Editing a minibinder against a phosphopantetheine-binding protein

The binder covered a largely helical surface of a phosphopantetheine-binding protein from Streptomycetaceae, where hydrophobic side chains lay among polar and charged ones. All structures and binding outcomes described here were computed, not measured.

Target sequence: MSSSSAEENTLRALFAEVLELEPESVGLDDDFFNLGGHSQSAIQLVVRIRSRLGVKLSVGDVFAEPTASGLATRLTRAPKASPSIRRLPRGETTT

Starting binder, 74 residues in three helices: SREELKERLRKIVKLIDEPIKNVKKIAKKNASDPEERKKLKRKLYREIYRKNKPEFDELDDILDNLDVEEILNQ

Folding the sequences together gives this model.
């Protein structure tokens, strides 16, 4: 239940950054798409989450939980965005 | 190729954006209560995901194969 408030505030800031809003105007339960989001901005959001938080959130997660609080909960369950996907040799991962 | 991945990204974006616009219109017309409108929107966004699961899976693959800078420059 309790996601980190740092993650929630980071998501509010990312919503604001992607949608060109002020961070204070983004509430924890505000709907990303109601704030003006669309599929390309959802992609931008996910890409920034990967870059800034190192978490592989999907665009589908944004559609399932389009709020900062809902996505913060999803961050705790999401796989890490980094090296195991790209670094493993392709021929040896399926042994 | 990377250019093919970018083109597919654009096509998926277009495919998904049409029903997003409809969610806002449907919710506005079918729920005057703000809490019911919010619930309806959430249901409709989840339905977009369910109906387009293969495209969302492809998006995940595309994001794994493009650099952040390439995606942000779209």

Each candidate was built from the best design so far, called the reference, and compared with it. Edits always refer to binder residues.

The first candidate carried K24R and L72K. Lys24 had hydrogen-bonded to the backbone of target Phe33, and Leu72 had rested on target Gln44 and Val47. The bottom line was no real change in predicted binding, so the reference stayed. Arg24 kept the hydrogen bond, while Lys72 gave up the packing and sat near the like-charged target Arg48, with no evident net cost.

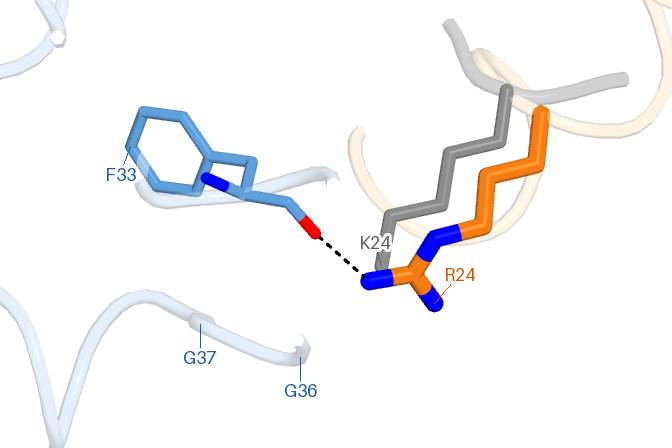
K24R near target Phe33, Gly36 and Gly37, with the old side chain gray, the new one orange and target residues blue. Each close-up shows one of several predicted models, with close polar atoms joined by dashes; the text goes by what most predictions agree on, which may be fewer bonds.

Next came Y49F and L59F, both in the second helix. Tyr49 had lain against target Gly60, and Leu59 against target Ile43 and Val59. The predicted effect on binding was detrimental, and the pair was dropped. Both phenylalanines kept those partners, but binder Val13 lost its backbone hydrogen bond to target Ser39. The extra bulk at 59 may have nudged the first helix.

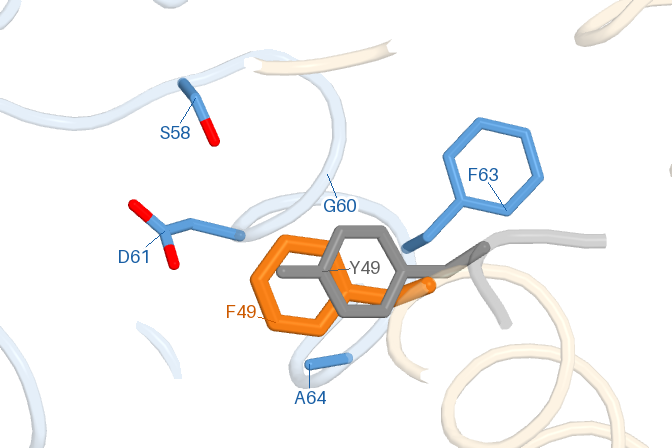
Y49F beside target Gly60, Phe63 and Ala64.

The third candidate combined V13A and R42M. Val13 had touched target Gln40 and made that backbone bond to Ser39, while Arg42 had leaned on target Pro66. The computed outcome was a gain, and this became the reference. Ala13 preserved valine's contacts, Met42 reached target Asp31 as well as Pro66, and binder Tyr45 gained a hydrogen bond to Asp31 and contact with Pro66. A smaller residue at 13 and a flexible, nonpolar one at 42 may together have allowed closer seating.

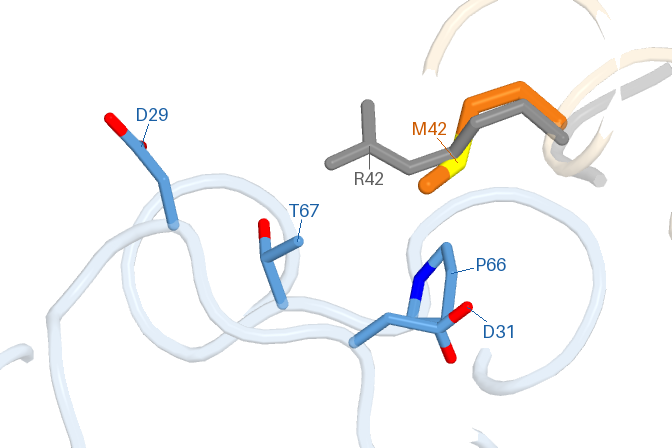
R42M beside target Asp31 and Pro66.

Y45F and F56S followed. Tyr45 had hydrogen-bonded to target Asp31 and lain against Phe33, Phe63 and Pro66; Phe56 had covered target Val59, Gly60 and Phe63. In the prediction, the pair appeared to compromise binding severely, and it was discarded. Phe45, lacking the hydroxyl, retained only Phe33, and Ser56 merely grazed Gly60. Losing a polar anchor and hydrophobic cover together probably explained the large drop.

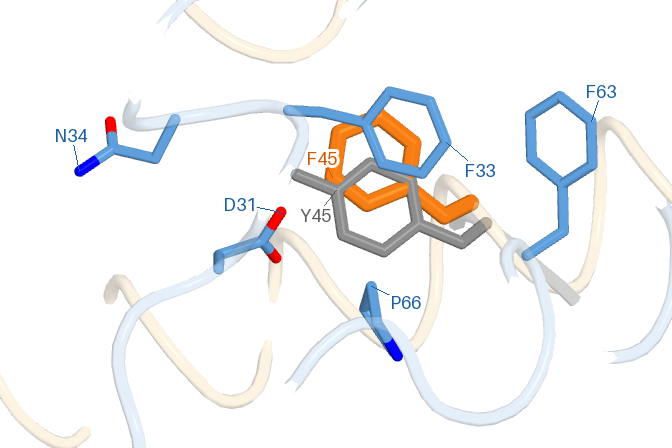
Y45F among target Asp31, Phe33, Phe63 and Pro66.

Another candidate paired F56L with L59F, in the neighboring positions that shared target Val59 and also reached Gly60, Phe63 and Ile43. In modelled binding it was inferior to the reference, which stood. Leu56 held only Val59, and Phe59 found no new partner. Moving the ring along the helix apparently did not restore coverage of Gly60 and Phe63.

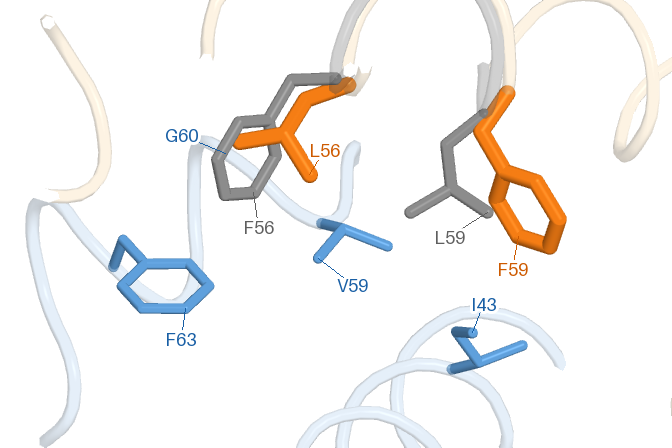
F56L and L59F against target Ile43, Val59, Gly60 and Phe63.

A13T and Y45R changed the alanine beside target Ser39 and Gln40 and the tyrosine bonded to target Asp31. They weakened predicted binding and were not kept. Thr13 retained alanine's contacts. Arg45 formed a salt bridge with Asp31 and still touched Phe33, but left Phe63 and Pro66, suggesting that a charge pair could not replace the ring's broad fit.

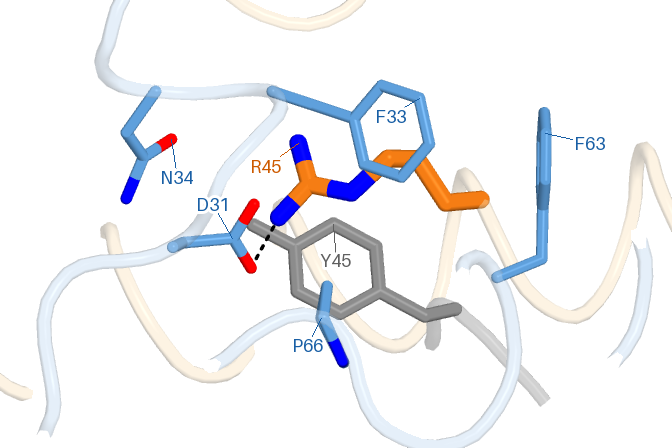
Y45R among target Asp31, Phe33, Phe63 and Pro66.

The seventh candidate carried I16L and K41R. Ile16 had contacted target Ser39 and Phe63, and Lys41 had hydrogen-bonded to target Asn34. The bottom line was improved predicted binding, and both edits entered the reference. Arg41 lay along Asn34 and formed a salt bridge with target Asp31. That bridge was a plausible source of the gain, since Leu16 only brushed Ser39 and binder Arg46 lost its polar links to target Ala64 and Glu65, but neither edit was tested alone.

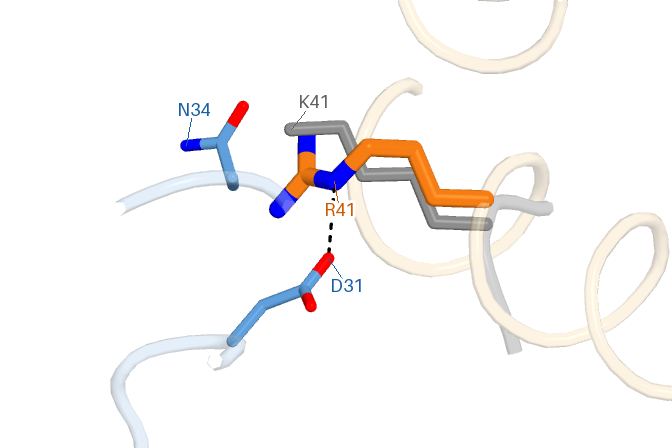
K41R beside target Asp31 and Asn34.

K24E and V68F came next. Lys24 by then only skimmed target Phe33, Asn34 and Gly36, while Val68 sat on target Val47 and Ser51. The computed effect on binding was neutral, leaving the reference unchanged. Glu24 hydrogen-bonded to Asn34, and Phe68 extended to target Arg50. These added contacts may have been too peripheral to matter.

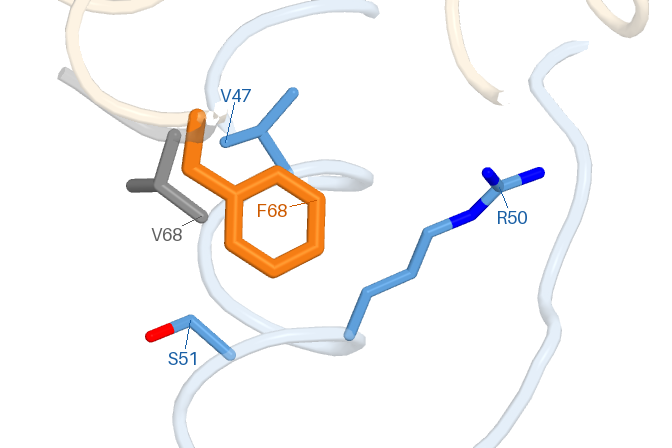
V68F against target Val47, Arg50 and Ser51.

I20L was then tried with Y49V. Ile20 had nestled among target Phe33, His38, Ser39 and Phe63, and Tyr49 had rested on target Gly60. Against the reference, the predicted outcome was a gain, and both were carried forward. Leu20 kept all its predecessor's partners but Ser39. Val49 and binder Leu16 now met Phe63, as Tyr45 withdrew from it, and binder Asp17 gained a backbone hydrogen bond to Ser39. Aliphatic side chains probably fitted better around the Phe63 ring.

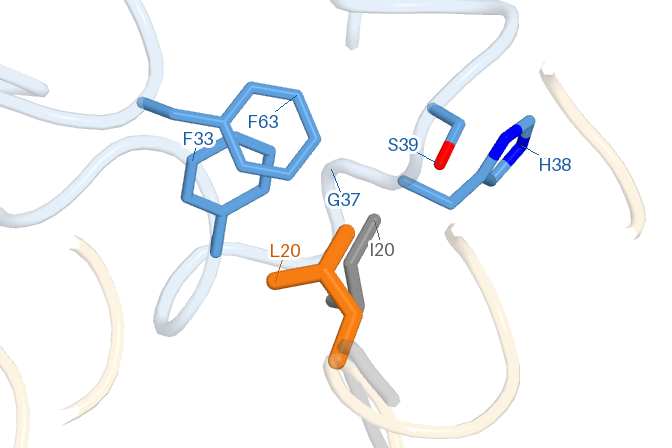
I20L among target Phe33, His38, Ser39 and Phe63.

L40M and K53R altered residues with no steady contact with the target. The pair appeared neutral in the calculation and was set aside. Neither new side chain engaged the target either, consistent with conservative changes outside the interface.

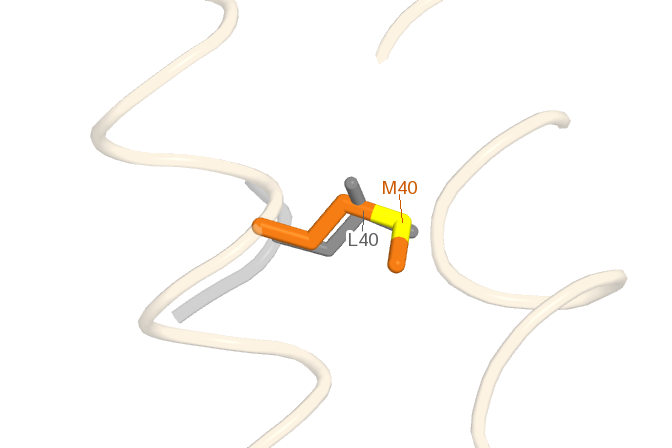
L40M, with no target residue close enough to be drawn.

The eleventh candidate joined F56L to L63I. Phe56 had covered target Val59, Gly60 and Phe63, whereas Leu63 had only lightly touched target Ile43, Val47 and their neighbors. For binding the target, it was predicted to be on par with the reference, which was retained. Leu56 held Val59 and Gly60, and Ile63 settled onto Ile43, perhaps offsetting the lost Phe63 contact.

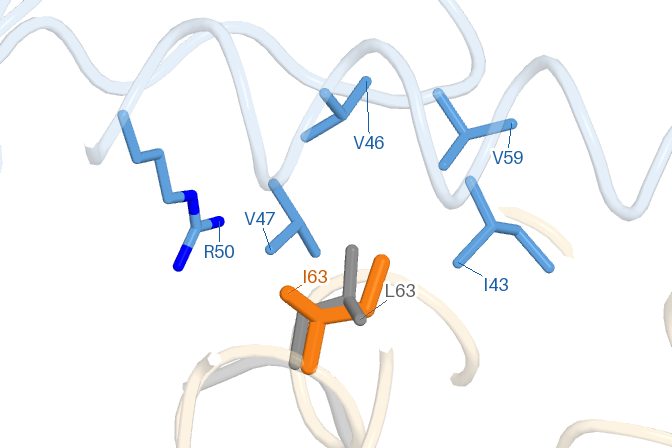
L63I near target Ile43, Val46, Val47, Arg50 and Val59.

F56L was also combined with L9Q, changing that same phenylalanine and a leucine resting on target Ile43. This greatly weakened predicted binding and was rejected. Gln9 still met Ile43, Leu56 kept only Val59, and binder Ala13 and Asp17 lost their backbone bonds to target Ser39. Because F56L had been tolerated alongside L63I, a polar amide on Ile43 was a likely contributor, perhaps unsettling the first helix.

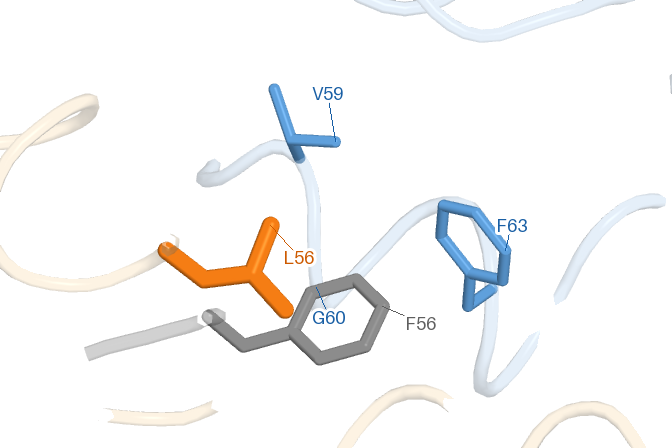
F56L beside target Val59, Gly60 and Phe63.

L16H and L63I replaced the leucine on target Phe63 and the loosely engaged one near target Ile43. The bottom line was poorer computed binding, and neither was adopted. His16 still touched Phe63 and Ile63 met Ile43, but Asp17 lost its backbone bond to target Ser39 and binder Leu59 left Ile43. The more polar histidine may have suited this hydrophobic spot badly.

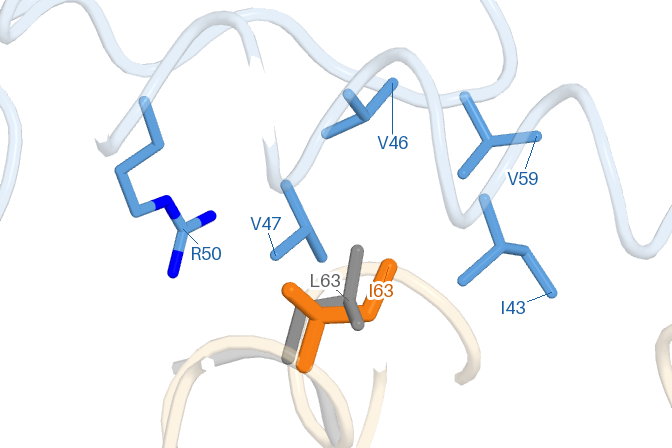
L63I near target Ile43, Val47 and Val59.

A13L and R41V changed the alanine against target Ser39 and the arginine bridging to target Asp31. Their predicted effect on binding was detrimental, so the reference held. Leu13 spread onto target Gln40 and Ile43, but Val41 scarcely reached Asp31. Asp17's backbone bond to Ser39 and binder Lys38's bond to the target Asp29 backbone also disappeared. The added packing apparently did not repay these polar losses.

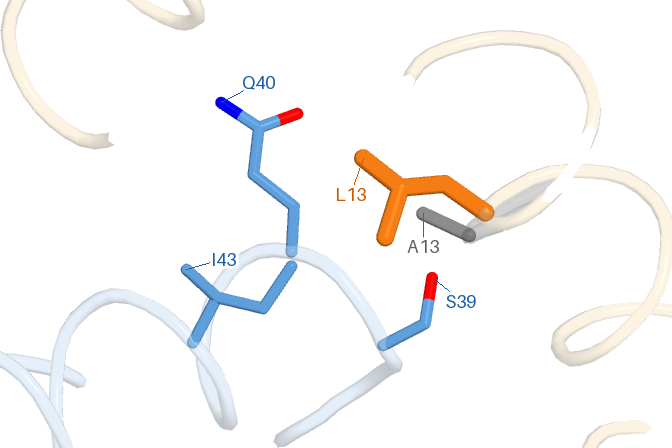
A13L beside target Ser39, Gln40 and Ile43.

Y45R was paired with L63I in another candidate. Tyr45 had engaged target Asp31, Phe33 and Pro66, and Leu63 had hovered near target Ile43. The modelled outcome was a loss, and the pair was dropped. Ile63 met Ile43 and target Arg50. Arg45 touched Phe33 and Phe63 and bridged to Asp31, but binder Arg41 lost its own bridge, as though the arginines competed for one carboxylate.

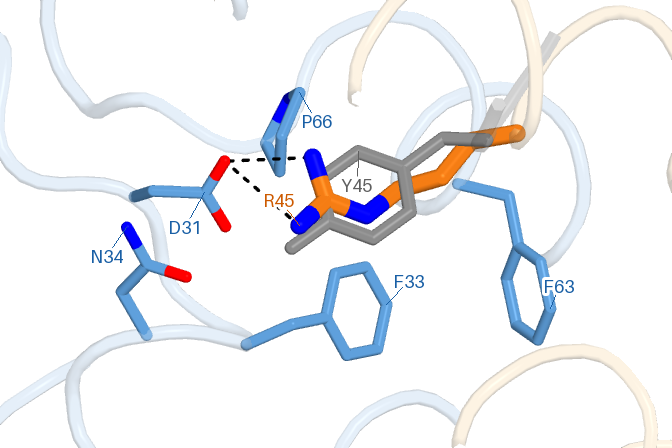
Y45R near target Asp31, Phe33 and Phe63.

R2W and Y45H changed an arginine with no steady target contact and the tyrosine on target Asp31, Phe33 and Pro66. They appeared to compromise predicted binding and were not kept. Trp2 remained uninvolved. His45 preserved the hydrogen bond and touched Phe33 and Pro66, but neither it nor Met42 still packed against Asp31. The shorter side chain probably filled the site less well.

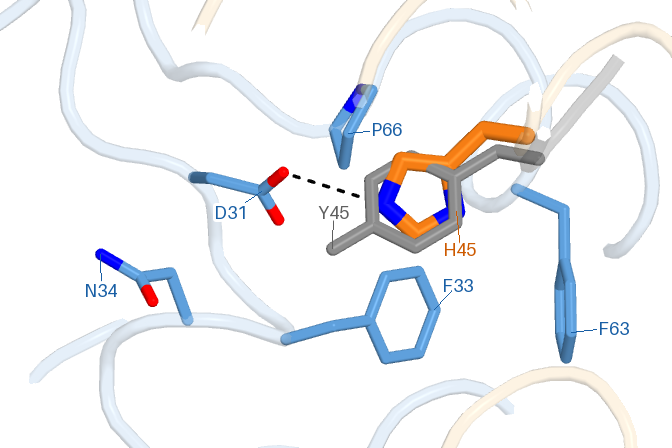
Y45H near target Asp31, Phe33 and Pro66.

The best design overall was the ninth candidate, carrying V13A, I16L, I20L, K41R, R42M and Y49V. It was predicted to bind far better than the start, with a confidently modelled interface.

Final sequence: SREELKERLRKIAKLLDEPLKNVKKIAKKNASDPEERKKLRMKLYREIVRKNKPEFDELDDILDNLDVEEILNQ

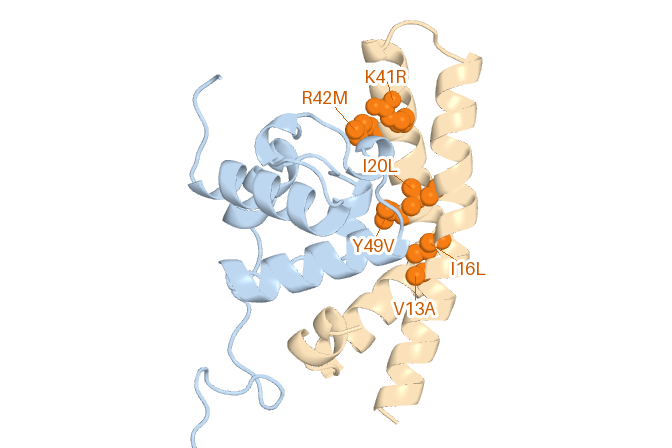
The final complex, with the target pale blue, the binder pale orange and the side chains changed from the start as orange spheres.

The predictions favored hydrophobic cover for target Phe63, Phe33, Val59 and Ile43, supplied by binder leucines at 9, 16, 20 and 59, Ile48, Val49 and Phe56. Around target Asp31 they favored Arg41 for the salt bridge, Met42 for packing and Tyr45 for both its ring and its hydroxyl; every candidate replacing that tyrosine fared worse. At target Ser39, the preferred design had a small residue at 13 and hydrogen bonds from Asp17. Binder Asp64 paired with target Arg50 and Lys56, and the third helix covered Val47, while positions 24, 68 and 72 seemed tolerant. Since edits came in pairs, the cautions remained inferences: the predictions argued against polar residues at 9, 16 or 56, phenylalanine at 59, arginine at 45, and changes that disturbed the backbone bonds to Ser39.